The surface this nanobody covers on its target, a MarR family transcriptional regulator from Desulfovibrionales, combines a short helix, the loops on either side of it, and a neighboring patch from further along the chain. All structures and binding effects described here are computed, not measured.

Target sequence: MLKPQDIVILLKLSLEPDRPWSYNQLAYELRMSASEVHKGIGRAEHAGLFNRQQKRPHRMALDEFLLHGVKYAFAPDLGPVTRGIPTAFSAPVVHCELSAREGEMDVYVWPFSEGNVRGIGLSPLYKSVPEAAVGDAGLYAALALLDAIRIGRVREKRLAERLLSEMLDRATT

Starting nanobody sequence: EVQLVESGGGLVQTGDSLRLSCAASGSDFSIRDGAWFRQAPGKQRELVARVDSDDSTEYADFAKVRFTISRDTAKQTVYLQMSSLRPEDTAVYYCAVDIRFRVYWGQGTQVTVSS

The two are predicted to dock like this:
């Protein structure tokens, strides 16, 4: 059965589809165990999201799941205001296209003791996400856009869907 | 800009020892985690050893007895001491380091072990 961390793995692979990788290399980069990465790829393959022969995600199936399925399968888990790494439209990489209006935008963070932004805590898809994202701007942007989709505010969700699809399309070309 | 310089590779004979070095420059921040990987022709890049910020280590099965990973925080350097080298250890060895949550990869250094 597909787990939230499997989406982190699939996004990482989708952003660099032509880069050779191994389970151990990917595990090091995502701050996961090699066993967890191996299990996650297996679950993704079983779910029809990963192509074993090409060693890459099924791009069209993944896009469909990210845009239409993930918000129901992995609903946002919100907690108290805390210190963390900004996500959704609070992330610097995704905020630039929305008009800010006084009092309209909540700040969302992945809880993280070394973060410097206070906001509504949003549980990350996996415990390693704050560290993996800070060190990988492309992955960070993709995960933040996905969180905006998961939160589901109409205008923000539509923008995030377009930006995420465009990001994944550029990676495959 | 962080730069990794790998050194210590070369051609050696079966039974010899080598010490690989991976020096990081261009950052004021310490290495949090370091690792050595290797890739033989036609094979996938595999973990050899890693050391974290608490000096806890992890080794691949082939490395547990013969290889030792360490780091020197003052020199911003990660080392791999390889002993009792065998022809099957022939590979390009790559350093990886985590500095402030960003992973950097070295260009690789060739190790060749002759019979």
């Amino acid at each position: 059965m597909l787990k939230p961390q499997d989406i982190v793995i699939l996004l990482k692979l989708s952003l660099e589809p032509d880069r050779p990788w191994s389970y151990n290399q990917l595990a090091y980069e995502l701050r996961m165990s090699a066993s967890e990465v191996h299990k996650g790829i297996g679950r993704a393959e079983h779910a029809g999201l990963f192509n074993r022969q090409q060693k890459r995600p099924h791009r069209m199936a993944l896009d469909e799941f990210l845009l239409h399925g993930v918000k129901y399968a992995f609903a946002p888990d919100l907690g108290p205001v805390t210190r963390g790494i900004p996500t959704a439209f609070s992330a610097p990489v995704v905020h630039c296209e929305l008009s800010a209006r006084e009092g309209e935008m909540d700040v969302y963070v992945w809880p993280f003791s070394e973060g410097n932004v206070r906001g509504i805590g949003l549980s990350p898809l996996y415990k390693s996400v704050p560290e993996a994202a800070v060190g990988d701007a492309g992955l960070y942007a993709a995960l933040a856009l996905l969180d905006a989709i998961r939160i589901g505010r109409v205008r923000e969700k539509r923008l995030a869907e377009r930006l995420l699809s465009e990001m994944l399309d550029r990676a495959t070309t | 800009e962080v730069q990794l310089v790998e050194s210590g590779g070369g051609l050696v004979q079966t039974g010899d020892s080598l010490r690989l070095s991976c020096a990081a420059s261009g950052s004021d921040f310490s290495i949090r985690d370091g690792a050595w990987f290797r890739q033989a022709p036609g094979k996938q890049r595999e973990l050899v050893a890693r050391v974290d910020s608490d000096d806890s280590t992890e080794y691949a099965d082939f490395a547990k007895v013969r290889f030792t990973i360490s780091r020197d925080t003052a020199k911003q350097t990660v080392y791999l001491q390889m002993s009792s080298l065998r022809p099957e250890d022939t590979a390009v060895y790559y350093c990886a380091v985590d500095i402030r949550f960003r992973v950097y990869w070295g260009q690789g250094t060739q190790v060749t072990v002759s019979s």

Residues are numbered sequentially along each chain, with no antibody numbering scheme. The target's helix presents N24, Q25, Y28 and E29, flanked by S22 and R31. The neighboring patch consists of F112, E131, V134 and G135.

The binder surrounds target Y28 with D33, A35, F37, A96 and V103, and reaches the patch with R32, F101 and R102. This design is the first baseline. Each mutant is made from the current baseline and compared with it, and mutations always refer to the binder.

The first mutant is D54R, and versus the baseline it is probably the stronger binder. Neither the aspartate nor the arginine makes a lasting contact with the target from this CDR2 position, so contacts do not explain the gain. D54R joins the baseline.

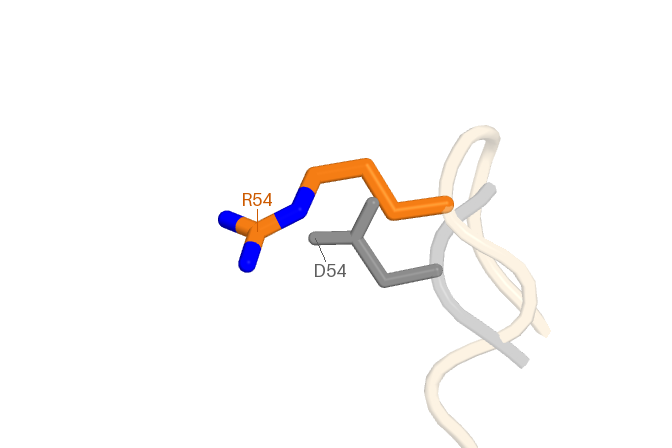
D54R has no target residue near enough to draw; in the close-ups, old side chains are gray, new ones orange and target residues blue. The close-ups each come from a single predicted structure, whose polar contacts are dashed; only those that persist from model to model count as bonds in the text.

Our model suggests that V103D greatly hinders recognition of the target. In CDR3, the valine rests against target Y28 and E29, whereas the mutant cannot be placed reliably. Aspartate likely fits poorly because it removes a nonpolar surface and puts a negative charge beside a glutamate. The valine stays.

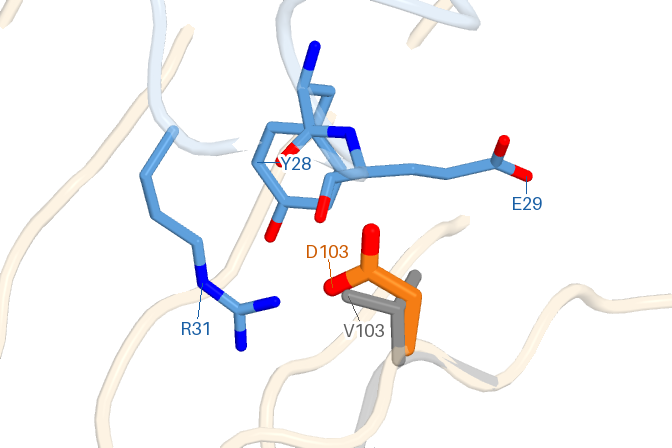
V103D is overlaid on the baseline pose, near target Y28, E29 and R31.

Following S56T+V103I, predicted binding is enhanced. Position 56 in CDR2 has no persistent target contact with either side chain. Isoleucine, one carbon larger than valine, keeps the packing on target Y28 and E29 and also reaches R31. That could help, but this pair cannot show which mutation is responsible. Both are carried forward.

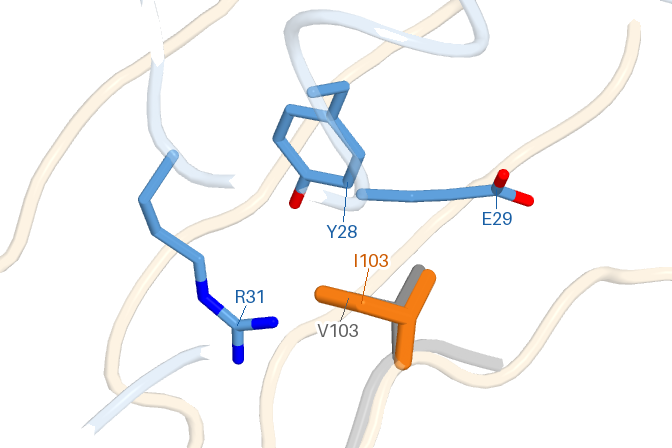
V103I is shown with target Y28, E29 and R31.

For R50K+I103V, the computed strength of binding shrinks. R50 in CDR2 grazes target Y28, while lysine makes no regular contact, and valine at 103 gives up target R31. The binder's unmutated D33 also loses its hydrogen bonds and packing with target Y28. A mutation can evidently disturb contacts at other positions, which may explain the decline. The baseline is kept.

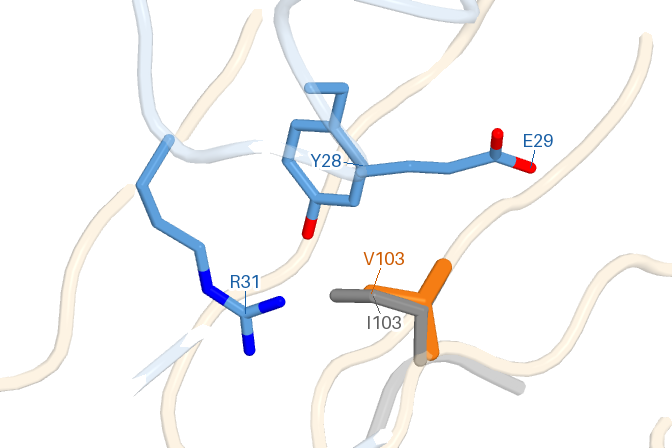
I103V is shown with target Y28, E29 and R31.

The binder carrying I103E is expected to underperform the baseline by a wide margin. The isoleucine's packing on target Y28, E29 and R31 gives way to an uncertain pose. As with aspartate, the likely problem is an acid beside target E29, and the nearby positive R31 does not seem to compensate. The mutation is dropped.

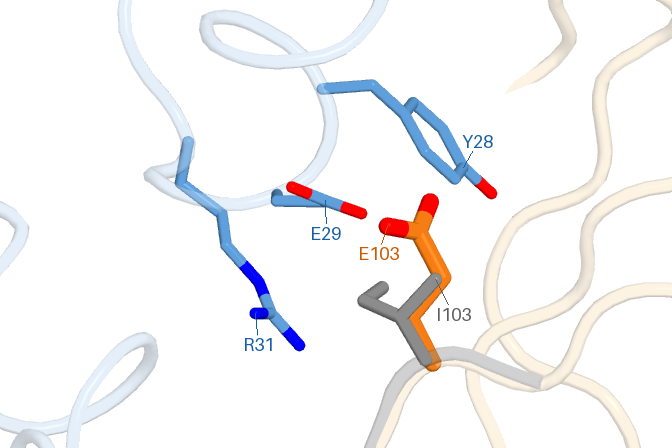
I103E is overlaid on the baseline pose, near target Y28, E29 and R31.

Versus the baseline, D33S+I103L is probably a much weaker binder. D33 in CDR1 packs on target Y28 and hydrogen-bonds to it, including through a backbone group, whereas serine only brushes it. Leucine touches the same target residues as isoleucine, although the binder's W105 loses its hydrogen bond to target E29. The loosened hold on the tyrosine is a plausible cause, but leucine's different branching may contribute. Neither is kept.

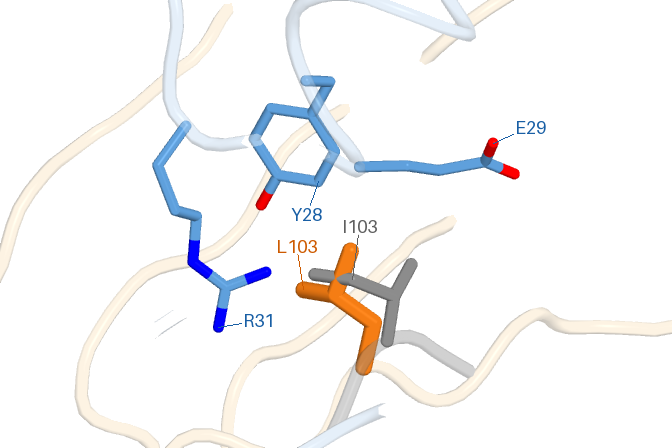
I103L is shown with target Y28, E29 and R31.

Our model suggests that G34D+R50D severely hinders recognition. G34 in CDR1 and R50 in CDR2 each lie at the edge of target Y28, and with both replaced, no dependable pose emerges. Two new carboxylates near the ring and the binder's own D33 may repel one another or be costly to strip of water. The baseline stands.

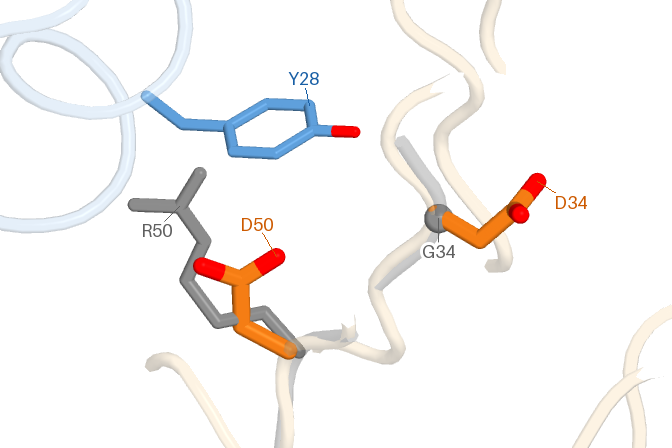
G34D and R50D are overlaid on the baseline pose, near target Y28.

Following D98T+R100K, both in CDR3, modelled binding is sharply reduced. D98 forms a salt bridge with target R31, which neutral threonine cannot do, and the new side chain only skims target Y28 and R31. Lysine at 100 loses the arginine's faint touch on target V134, and the binder's D33 again lets go of target Y28. The missing salt bridge is the most obvious suspect, though it is not tested alone. Both mutations are discarded.

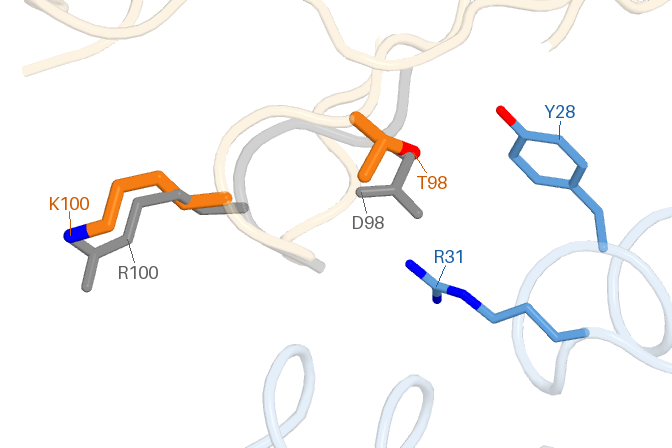
D98T and R100K are shown with target Y28 and R31.

For F101T+I103V, the predicted strength of binding shrinks drastically. F101 in CDR3 packs against target F112, E131 and V134 and makes a backbone hydrogen bond to R31. The mutant has no trustworthy pose. Small, polar threonine probably cannot cover the surface that the ring does, and position 103 loses bulk at the same time. The baseline is unchanged.

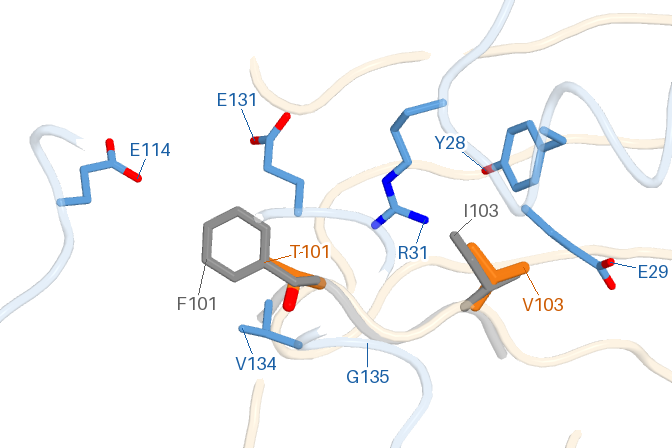
F101T and I103V are overlaid on the baseline pose, near target Y28, E29, R31, E114, E131, V134 and G135.

The binder carrying F101L+I103V is expected to fall far short of the baseline. Leucine preserves the backbone hydrogen bond to target R31 and the packing on E131 and V134, but misses F112. Valine packs only on target Y28, and the binder's D33 loses its packing and backbone hydrogen bond there. Hydrophobicity alone may be insufficient at 101, where a ring can meet the target's phenylalanine. This pair is also set aside.

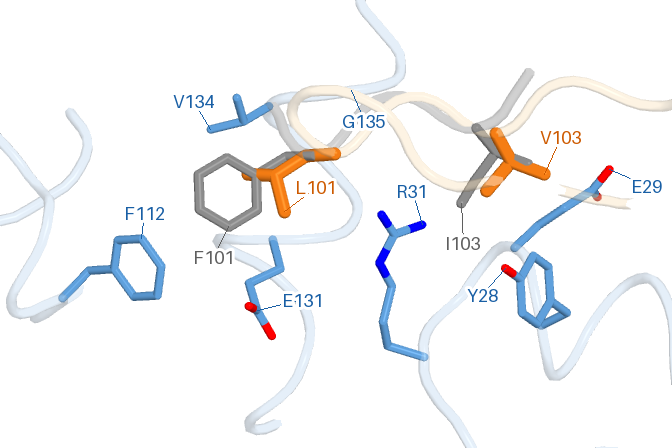
F101L and I103V are shown with target Y28, E29, R31, F112, E131, V134 and G135.

Versus the baseline, F29S+S53D is probably the stronger binder. Position 29 in CDR1 and position 53 in CDR2 lack consistent target contacts both before and after, so the gain has no direct explanation at the interface. Both mutations enter the baseline, in which I103 now packs on target Y28 and R31 but not E29.

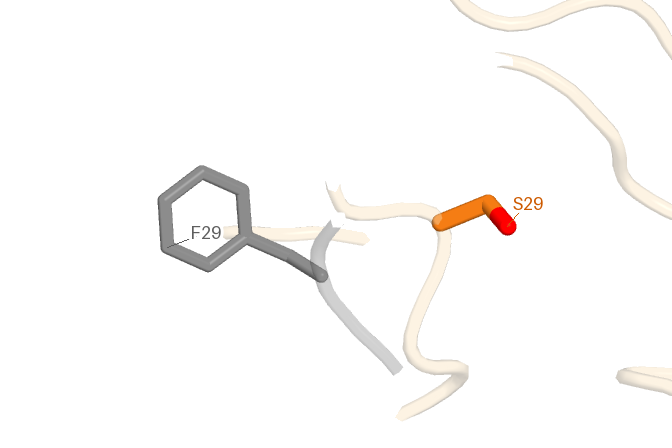
F29S is shown, with no target residue near enough to draw.

Our model suggests that G34R+A35E strongly hinders recognition. In CDR1, G34 lightly touches target Y28 and A35 packs against it, but the mutant's position on the target is unresolved. Replacing two tiny residues with long, charged ones plausibly crowds the space that the tyrosine occupies. Neither is adopted.

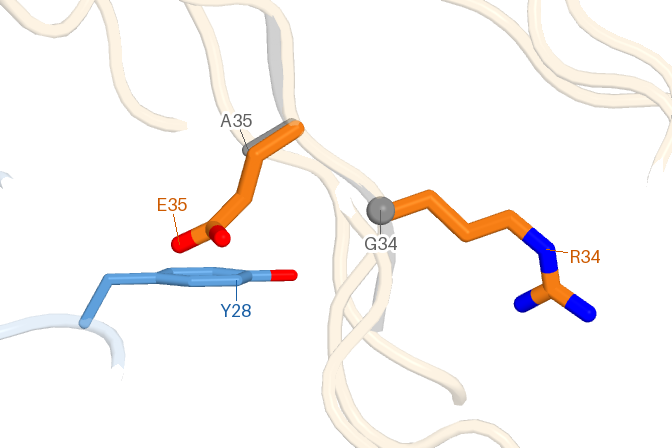
G34R and A35E are overlaid on the baseline pose, near target Y28.

Following I103V, this time on its own, predicted binding is essentially unaltered. Both side chains pack on target Y28, with isoleucine also touching R31 and valine touching E29. Either of these similarly branched, nonpolar residues seems adequate. This suggests that the earlier losses involving I103V owe more to the partner mutations, and it cautions against crediting isoleucine for the S56T+V103I gain, although the baseline has since changed. I103 stays.

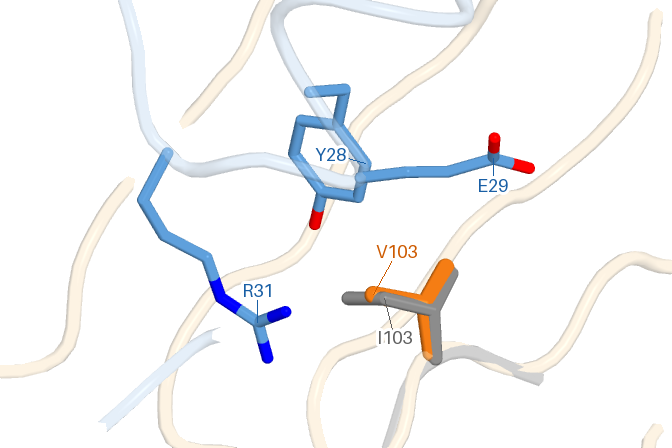
The lone I103V mutation is shown with target Y28, E29 and R31.

For R32T+I103H, the computed strength of binding shrinks steeply. In the baseline, R32 in CDR1 forms a salt bridge with target E131, and I103 packs on target Y28 and R31. The mutant yields no convincing arrangement. Threonine lacks arginine's charge and reach, while histidine puts a polar ring in place of an aliphatic side chain, and either could be responsible. The baseline is retained.

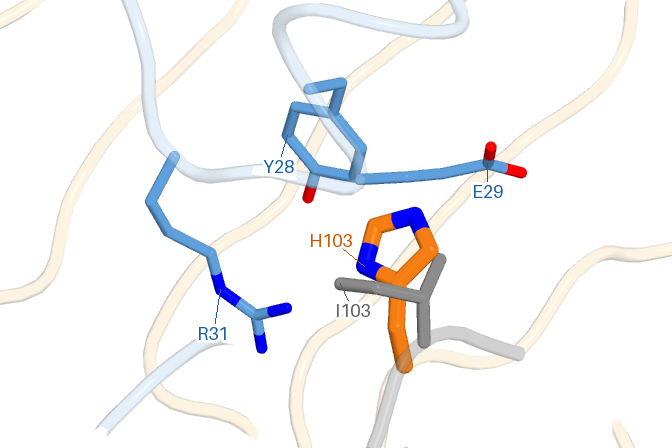
I103H is overlaid on the baseline pose, near target Y28, E29 and R31.

The binder carrying D98P+F101Y is expected to underperform the baseline badly. With no reliable pose, neither the salt bridge from 98 to target R31 nor the packing of 101 on target F112, E131 and V134 can be confirmed. Proline removes the charge and may distort CDR3, so this mutant says little about whether tyrosine's extra hydroxyl is tolerated. Both are left out.

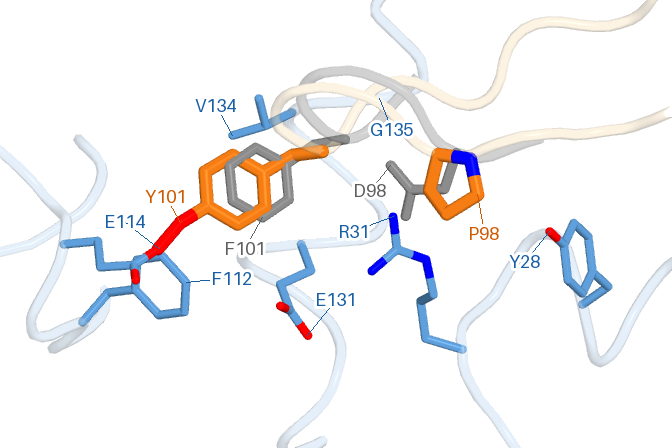
D98P and F101Y are shown with target Y28, R31, F112, E114, E131, V134 and G135.

Versus the baseline, G34Y is probably the weaker binder. Despite its size, the new tyrosine makes only glancing contact with target Y28, as glycine does, and the adjacent binder residue D33 loses its backbone hydrogen bond to Y28. Glycine may permit a backbone shape that supports this bond, which would also fit the losses in mutants carrying aspartate or arginine here. G34 remains.

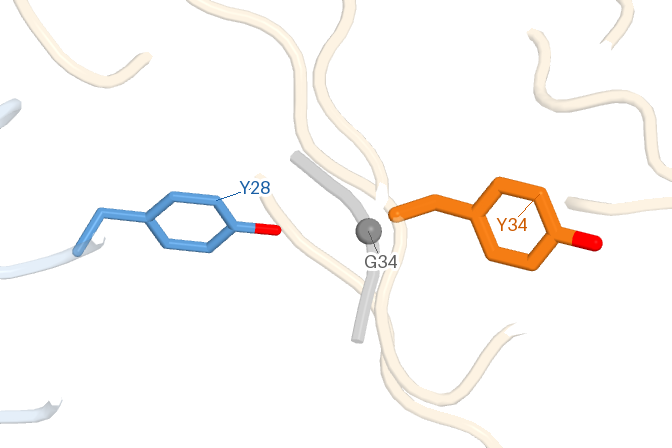
G34Y is shown with target Y28.

Our model suggests that A96V+F101K greatly hinders recognition. In the baseline, A96 in CDR3 packs on target Y28 and makes a backbone hydrogen bond to it, while F101 covers target F112, E131 and V134. The mutant cannot be positioned with any certainty. Valine may crowd the tyrosine, and lysine, though opposite in charge to E131, offers no flat nonpolar face. Neither is carried forward.

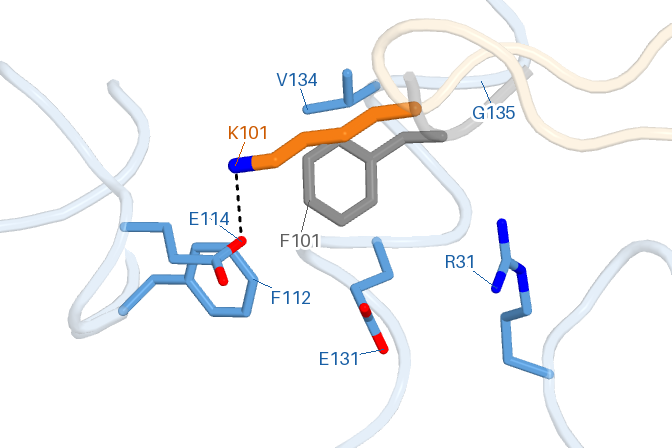
F101K is shown with target R31, F112, E114, E131, V134 and G135.

The best design overall carries F29S+S53D+D54R+S56T+V103I. It is predicted to bind far better than the starting nanobody, and its interface is modelled with confidence. Only position 103 among these makes a steady target contact, so the contacts leave much of the improvement unexplained.

Final nanobody sequence: EVQLVESGGGLVQTGDSLRLSCAASGSDSSIRDGAWFRQAPGKQRELVARVDDRDTTEYADFAKVRFTISRDTAKQTVYLQMSSLRPEDTAVYYCAVDIRFRIYWGQGTQVTVSS

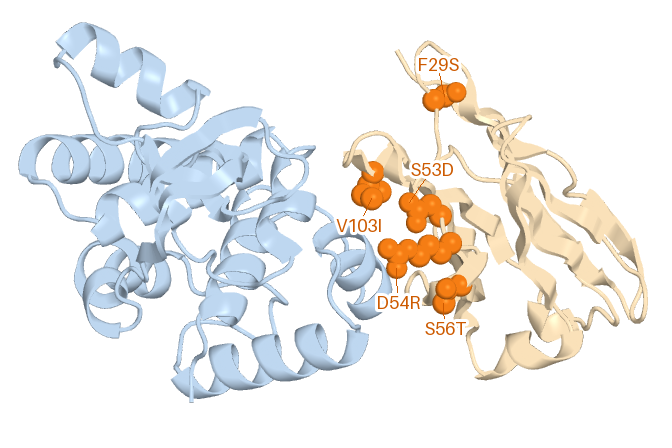
The final complex is shown with the target in pale blue, the binder in pale orange and the side chains that differ from the start as orange spheres.

The predictions favor a binder that cradles target Y28, with aspartate at 33 for hydrogen bonding, glycine at 34, small alanines at 35 and 96, and isoleucine or valine at 103. They also favor keeping phenylalanine at 101 against target F112 and V134, aspartate at 98 opposite target R31, and arginine at 32 opposite target E131. The binder's framework residues F37, Q44, R45, L47 and W105 complete the interface along target S22 to E29, though none is tested by mutation.

The clearest things to avoid, by these predictions, are an acid at 103 and a bulky residue at 34. Mutants that remove either salt bridge, replace F101 or R50, or enlarge 35 or 96 also fare poorly, although that evidence comes from paired mutations. For further changes, the predictions favor CDR1 and CDR2 positions outside the contact surface, with the residues around target Y28 left intact.